# Mutating an antibody Fv against a Flammeovirga 8-oxo-dGTP diphosphatase

The starting design was an antibody Fv that sat across loops and neighbouring strands of the 8-oxo-dGTP diphosphatase from Flammeovirga. All structures and binding outcomes here were computed, not measured.

Target sequence: MTTKQLLQVATAVIINPDSPEEFLLAKRPLDRHLGGQWEFAGGKIEEGEDPEHAIVRELKEEFDIEVEVINKVCQHVYHYPEVSLDLHTFRVKIVSGDIKLLEHDAAVWVSKNEVETYLLASSNHEILQHI

Starting design: VH: EVQLQQSGTVLARPGASVKMSCEASGYTSTLRGLHWLKKRPGQGLEWIGTIYPYDGRTSYNQRFKGKAKLTAVTSTSTAYMELSSLTNEDSAVYYCTRYSYGYYDPRLTAYWGQGTTLTVSS VL: DIQMTQTTSSLSASLGDRVTISCRASQDIKKYLTWYQQKPDGTVKLLIYYASSLGSGVPSRFSGSGSGTDYSLTISNLEQEDVANYFCQQNYKSPKTFGGGTKLEIK

A model of the two together, with the target as the first chain:
């Protein structure tokens, strides 16, 4: 029995450039862990990587967009049975590019109140209290 | 480069309804909103609402709920605005606009249609 | 509704001048402020977004600044092509609202 690791993850509150009170939710691919759930997009922070760099890199990889970090929203730990996540959440604005769904099955712009109608990944619920 | 082509001038009587169009040409992202604006002489611009063509979702200025209805047909890249129960206050130039990104300089830009003039008279 | 005020409705300046156009919001708009240029032929160009970020193809002699409720557009080294109406827009909260505009004339 091994000690459960704490994975470093960056996540983004991507502001809708057409309506800044809204942000992006993206649907995880059906063939991945927790597939079909909606999330604030992001990914693993690589060894030695600054969390702000990680979110900029991940959003380029996942959506082909250039972003700037506006501010840090929160940081929280979430415990799944098999893994724990230390989520670093940043508010970002798109400075270039149109969103392309390179890794996600779908995306929607939502307000905070509309999030309740989506099956949100369990680790992401804490983010709602800070936006 | 994106161009927005709006339908022609409309003359209408009070109480009627009219429907105007905004057709996009060139490359456009379906996740961007298309915005409708009203401009009356001597008045500033007013935002009517936004439609997101990819799922048809709309967001309206409360002042125009019940007055304006926004729709879009993705296959023809055309958005529509219907104005109902027309009064003299609806006489204006109406614009459609959207944000995009430049071809050579990929930073944010905006495209505006040429405007549709609506005149409501008895 | 958030009111956007441009107190100067027209402005006259000379070629090469530096001019500043102001825009005030009735409440904090968190830098979600856009500047537009409408030329006499009616064409509209986005100059500045998010208070200070240059739009595509916009010369660096245009700059934006401000936060909270007070925002400014600065045009350095004024050129004849800068004759236009300049207006601000907030898109922080619905409904989106616009300033009344400032018409810039040369000479």
């Amino acid at each position: 029995m091994t000690t459960k690791q704490l994975l470093q993850v960056a996540t983004a509150v991507i502001i809708n450039p057409d309506s800044p009170e809204e942000f992006l939710l993206a649907k995880r691919p059906l063939d991945r862990h927790l597939g079909g759930q909606w999330e604030f997009a992001g990914g693993k922070i690589e060894e030695g990587e600054d969390p702000e760099h990680a979110i900029v890199r991940e959003l380029k990889e996942e959506f082909d967009i250039e972003v700037e970090v506006i501010n840090k929203v929160c940081q929280h730990v979430y415990h799944y049975p098999e893994v724990s996540l230390d989520l670093h959440t940043f508010r970002v604005k798109i400075v270039s590019g149109d969103i392309k769904l390179l890794e996600h099955d779908a995306a929607v712009w939502v307000s905070k109140n509309e999030v309740e109608t989506y099956l949100l990944a369990s680790s992401n619920h804490e983010i709602l209290q800070h936006i | 480069e994106v161009q927005l082509q709006q339908s022609g001038t409309v003359l209408a009587r009070p109480g009627a309804s009219v429907k105007m169009s905004c057709e996009a040409s060139g490359y456009t992202s379906t996740l961007r909103g298309l915005h409708w604006l009203k401009k009356r002489p001597g008045q500033g611009l007013e935002w009517i609402g936004t439609i997101y063509p990819y799922d048809g979702r709309t967001s309206y200025n409360q002042r125009f709920k019940g007055k304006a209805k926004l729709t879009a047909v993705t296959s023809t890249s055309t958005a529509y605005m219907e104005l109902s129960s027309l009064t003299n206050e609806d006489s204006a130039v109406y614009y459609c606009t959207r944000y995009s990104y430049g071809y050579y300089d990929p930073r944010l830009t905006a495209y505006w249609g040429q405007g549709t003039t609506l005149t409501v008279s008895s | 509704d958030i009111q956007m005020t441009q107190t100067t409705s027209s402005l006259s300046a000379s070629l090469g001048d530096r001019v500043t156009i102001s825009c005030r919001a009735s409440q904090d708009i968190k830098k979600y402020l856009t500047w537009y240029q409408q030329k006499p032929d009616g064409t509209v160009k986005l100059l500045i977004y998010y208070a200070s970020s240059l739009g595509s193809g916009v010369p660096s002699r245009f700059s934006g600044s401000g936060s909270g409720t007070d925002y400014s557009l600065t045009i350095s080294n004024l050129e004849q092509e800068d004759v236009a109406n300049y207006f601000c827009q907030q898109n922080y909260k619905s409904p989106k609202t616009f300033g009344g505009g400032t018409k810039l004339e040369i000479k």

Residues are numbered sequentially along each chain, not by an antibody scheme.

Both antibody chains gathered around the target loop from I15 to E22. Heavy-chain R32, G33, H35 and Y52 and light-chain K96 surrounded target D18, while heavy-chain R57 paired with target E22. Light-chain Y32 and N91 lay against target P20. Nearby, CDR-H1 and CDR-H3 met the target stretch from S96 to I99.

Each design was made from the best one so far, called the reference, and compared with it.

## The light chain at target P20

Light-chain Y32S gave a far lower predicted affinity than the starting design. The CDR-L1 tyrosine had rested against target I15 and P20, and with serine the complex could not be modelled reliably. Aromatic rings pack well on proline, so a small polar side chain probably left this nonpolar patch uncovered. The tyrosine stayed.

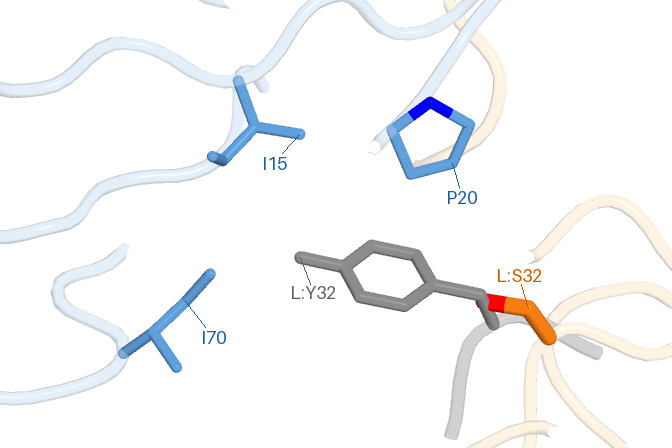
Light-chain Y32S near target I15, P20 and I70, with the old side chain in gray, the new one in orange and target residues in blue. Each close-up shows one of several predicted models, with close polar atoms joined by dashes; the text follows the consensus of the predictions, so the two can differ.

With light-chain N91I, predicted affinity was higher. In CDR-L3, asparagine had touched target P20 and hydrogen-bonded to the backbone of target P17. Isoleucine kept the packing but gave up the bond, and light-chain K93 lost its contact with target E21. A branched hydrocarbon may suit the proline surface better than an amide, which must shed water to enter an interface. This design became the reference.

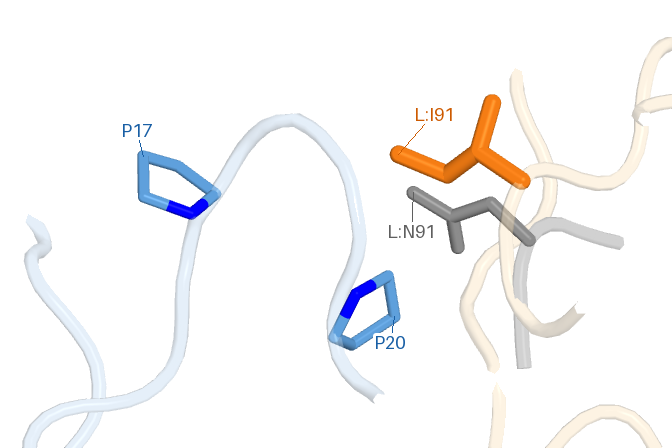
Light-chain N91I beside target P17 and P20.

## The loops around the target's strands

Heavy-chain L31Y raised predicted affinity and was carried forward. The CDR-H1 leucine had packed against target I99 while its backbone bonded to target W109. Tyrosine preserved both interactions, extended the packing to target L24, A107 and W109, and hydrogen-bonded to the A107 backbone. Heavy-chain Y54 also came against W109, while light-chain Y50 parted from target K93. Tyrosine seemed to suit this site in two ways, offering a ring to the hydrophobic side chains and a hydroxyl to the backbone.

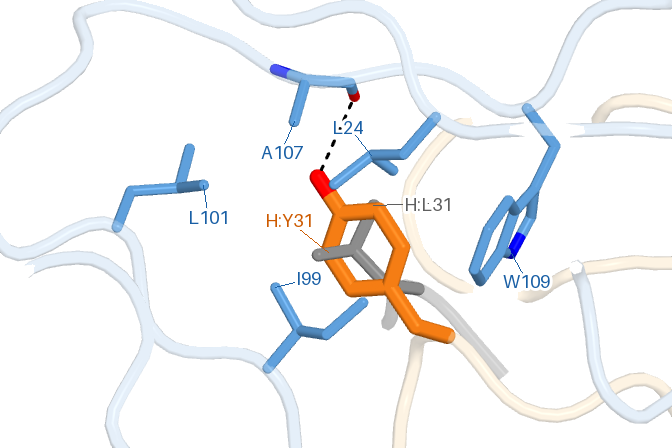
Heavy-chain L31Y among target L24, I99, L101, A107 and W109.

Heavy-chain Y99R left predicted affinity about the same. This CDR-H3 tyrosine had only grazed target D18. Although arginine can pair with aspartate, it made no lasting target contact, and a hydrogen bond from heavy-chain S29 to target D98 disappeared. Placing an opposite charge nearby was apparently not enough, and the reference stood.

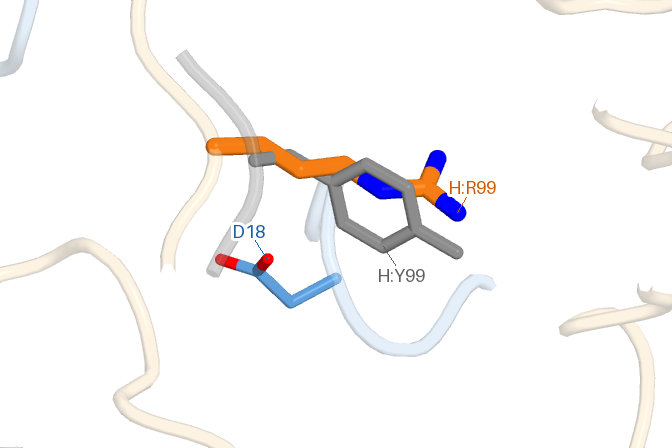
Heavy-chain Y99R with target D18.

Predicted affinity was much lower for heavy-chain Y31A. Alanine retained the contact with target I99 and the backbone bond to W109, but lost the packing on L24, A107 and W109 and the bond to A107. Heavy-chain Y54 also lost contacts with target V108 and W109, and heavy-chain Y52 with target D18. Taken together, leucine, tyrosine and alanine suggested that the backbone bond was only part of this position's value, and that the side chain's reach mattered greatly. Y31 was retained.

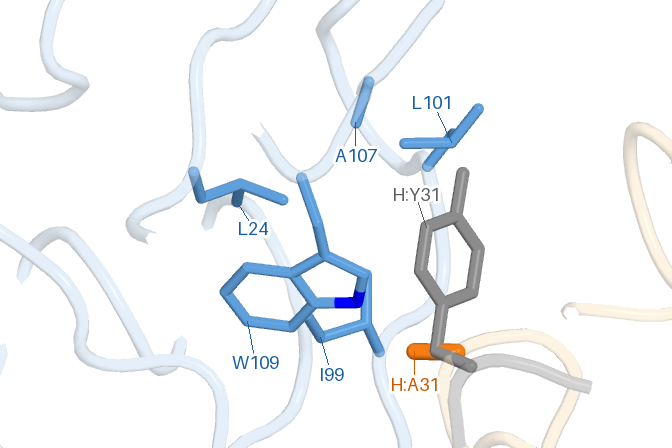
Heavy-chain Y31A among target L24, I99, L101, A107 and W109.

The light-chain Y50S design had a higher predicted affinity and became the reference. By this stage the CDR-L2 tyrosine had no persistent target contact, and serine made none either. The gains appeared elsewhere: heavy-chain Y101 packed against target V95 and S96, and light-chain K93 returned to target E21. Removing an unengaged bulky ring may have let the neighbouring loops settle closer.

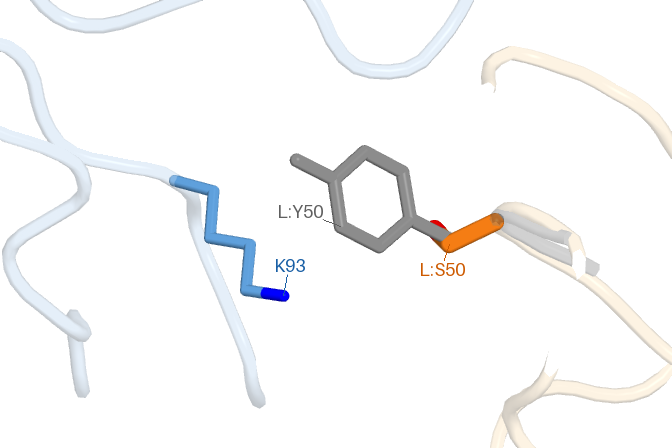
Light-chain Y50S with target K93.

Heavy-chain Y52L lowered predicted affinity sharply and was dropped. In CDR-H2, tyrosine had hydrogen-bonded to target N16 and packed against D18 and W109, linking the target's loop to a strand. No trustworthy binding arrangement emerged for leucine, so its contacts could not be read. It lacks both the hydroxyl and the flat ring, and either loss could have mattered.

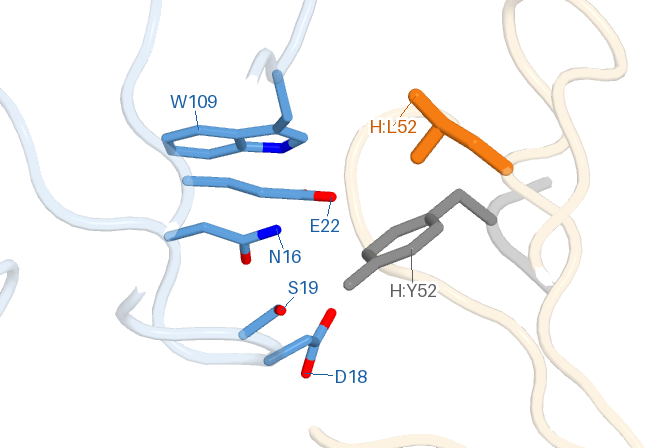
Heavy-chain Y52L near target N16, D18, S19, E22 and W109.

For heavy-chain Y101F + light-chain K30D, predicted affinity was higher. The CDR-H3 tyrosine had bonded to the backbone of target I94 and lain against V95 and S96. Phenylalanine, which has no hydroxyl, packed against all three. Heavy-chain R32 gained packing on target D18, while heavy-chain Y27 lost its contacts with target D98. Light-chain position 30 did not engage the target as either lysine or aspartate. The ring's fit or the altered charge might have helped, but neither mutation was tried alone. Both entered the reference.

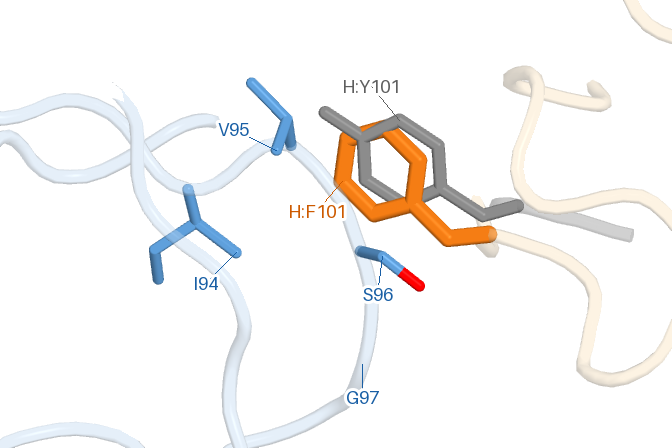
Heavy-chain Y101F alongside target I94, V95, S96 and G97.

## The target's acidic loop and its surroundings

Heavy-chain Y99K + light-chain Y32W produced essentially no change in predicted affinity. Lysine, like arginine before it, gave up the faint contact with target D18 and found no stable partner. Tryptophan covered target I15 and P20, where the reference tyrosine now touched only P20. Packing on target D18 was gained by light-chain I91 and lost by heavy-chain R32. The mutations could have been individually neutral or could have offset each other, and neither was kept.

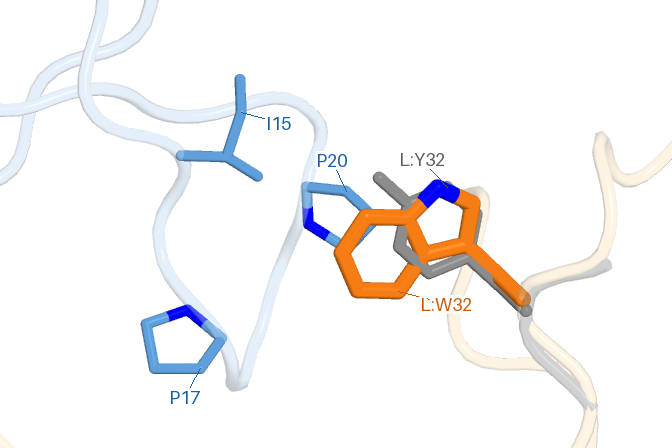
Light-chain Y32W from the paired mutations, beside target I15, P17 and P20.

Predicted affinity held about level with heavy-chain T109V. The mutation exchanged a hydroxyl for a methyl group in CDR-H3 while preserving the branched shape. Neither residue made sustained contact with the target, which probably explained the indifference. The reference kept threonine.

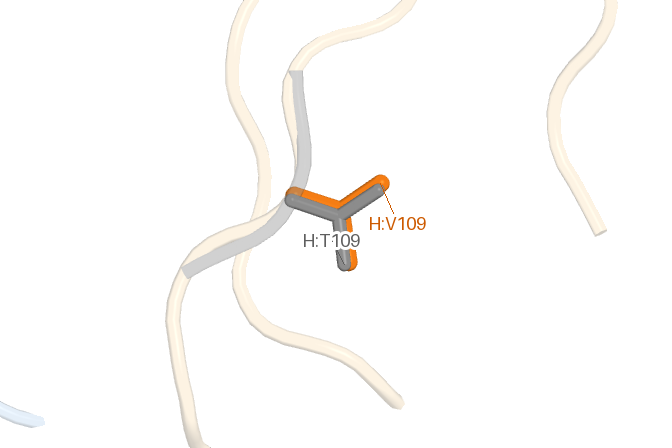
Heavy-chain T109V, with no target residue close enough to be drawn.

Heavy-chain G33S resulted in a far lower predicted affinity. Glycine had bonded to target D18 through its backbone. Serine kept that bond and added another, along with packing on D18. Heavy-chain S29 gained a bond to the target I99 backbone, and heavy-chain R32 a salt bridge to target D98. However, heavy-chain H35 lost its hydrogen bond and packing with D18, and heavy-chain Y31 stopped packing against target W109. Even a small side chain may have crowded the aspartate's site, creating new contacts at the expense of more valuable ones. Glycine remained.

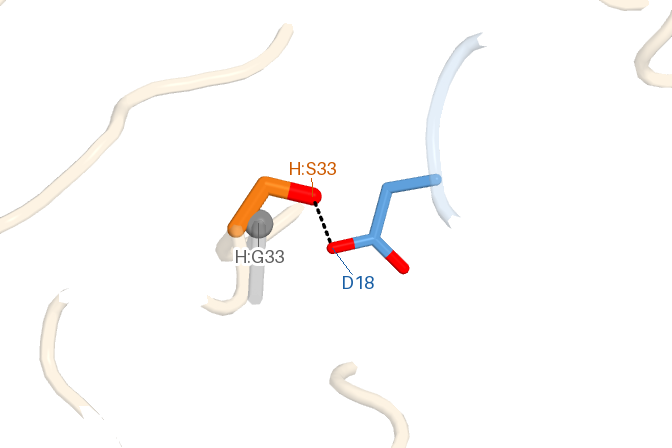
Heavy-chain G33S beside target D18.

On its own, light-chain Y32W left predicted affinity roughly unchanged. The larger ring again added target I15 to the existing P20 contact, but it was not adopted. Considered with the serine design, this suggested that an aromatic surface was useful here and that tyrosine supplied enough. It also implied that heavy-chain Y99K had been close to neutral in the earlier pair.

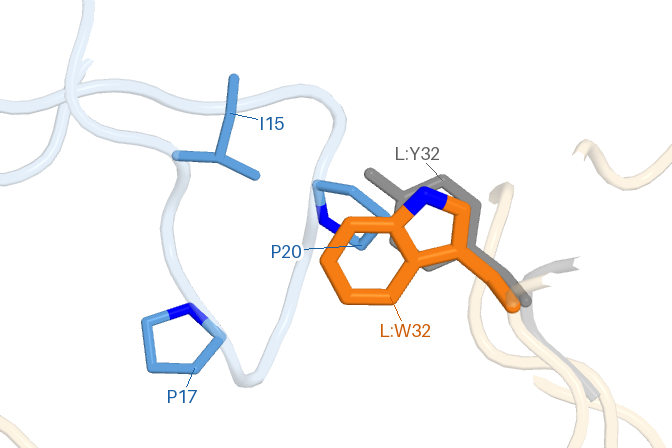
Light-chain Y32W beside target I15, P17 and P20.

Light-chain K31D made little difference to predicted affinity and was set aside. Neither lysine nor aspartate at this CDR-L1 position held a contact with the target, so the reversed charge presumably lay too far from a partner to matter.

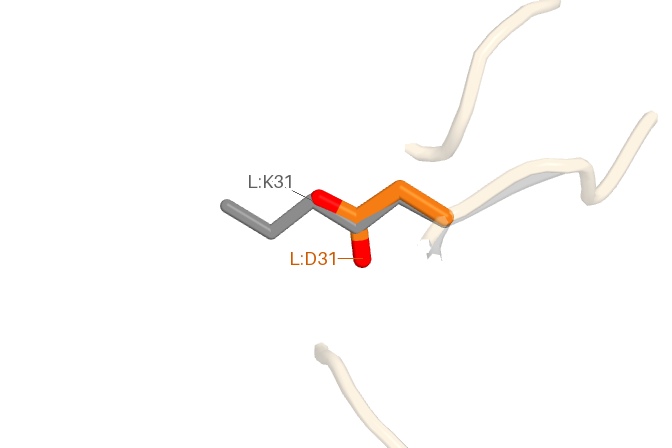
Light-chain K31D, with no target residue near enough to show.

With heavy-chain R57L, predicted affinity fell far below that of the reference. The CDR-H2 arginine had formed a salt bridge with target E22, and the leucine design could not be placed on the target with confidence. A shorter, uncharged side chain cannot make that pairing, which was the likely cause. Arginine was retained.

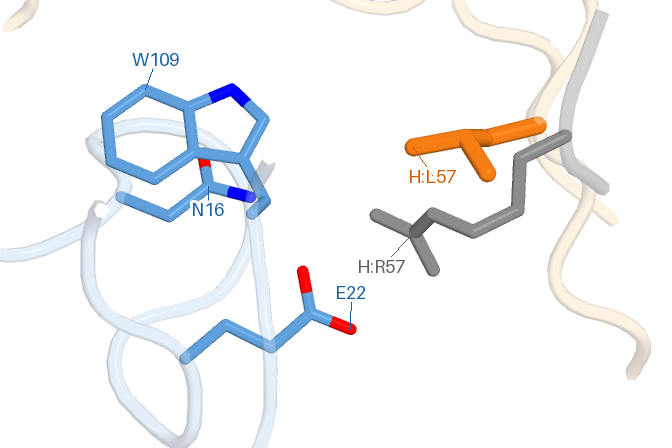
Heavy-chain R57L laid onto the reference's pose, near target N16, E22 and W109.

## The whole interface

The best design combined heavy-chain L31Y + Y101F with light-chain K30D + Y50S + N91I. Its predicted affinity was far higher than that of the starting design, and its interface was modelled with confidence.

Final design: VH: EVQLQQSGTVLARPGASVKMSCEASGYTSTYRGLHWLKKRPGQGLEWIGTIYPYDGRTSYNQRFKGKAKLTAVTSTSTAYMELSSLTNEDSAVYYCTRYSFGYYDPRLTAYWGQGTTLTVSS VL: DIQMTQTTSSLSASLGDRVTISCRASQDIDKYLTWYQQKPDGTVKLLIYSASSLGSGVPSRFSGSGSGTDYSLTISNLEQEDVANYFCQQIYKSPKTFGGGTKLEIK

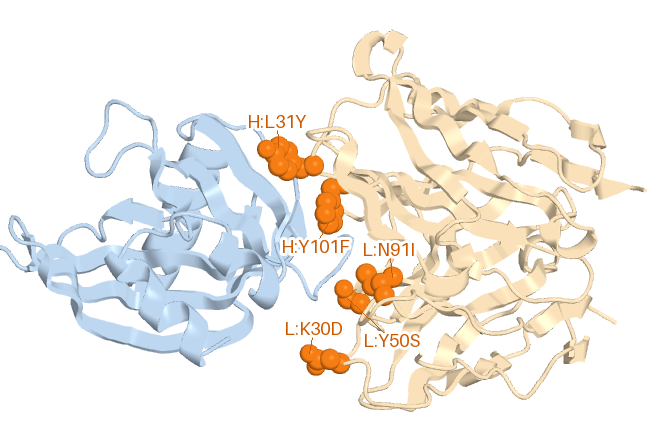
The final complex, with the target in pale blue, the binder in pale orange and the side chains that differ from the start as orange spheres.

At the target's acidic loop, the predictions favored precisely placed polar partners: heavy-chain R57 for target E22, and heavy-chain Y52 spanning target N16, D18 and W109. Heavy-chain R32 and H35 and light-chain K96 also held D18, though they were never mutated. Beside them, heavy-chain position 33 did better as glycine, probably because it left room.

On the nonpolar surfaces, they favored tyrosine at heavy-chain 31 for the patch around target I99, A107 and W109, and an aromatic residue at light-chain 32 with isoleucine at light-chain 91 for target P20. Serine was preferred to tyrosine at light-chain 50. Phenylalanine at heavy-chain 101 lay along target I94 to S96, but was favored only as tested, together with light-chain D30.

The predictions offered no reward for a positive charge at heavy-chain 99, or for the mutations tried at heavy-chain 109 and light-chain 31. They argued most strongly against removing the engaged aromatic rings, giving up the salt bridge to target E22, or crowding target D18 for an extra hydrogen bond.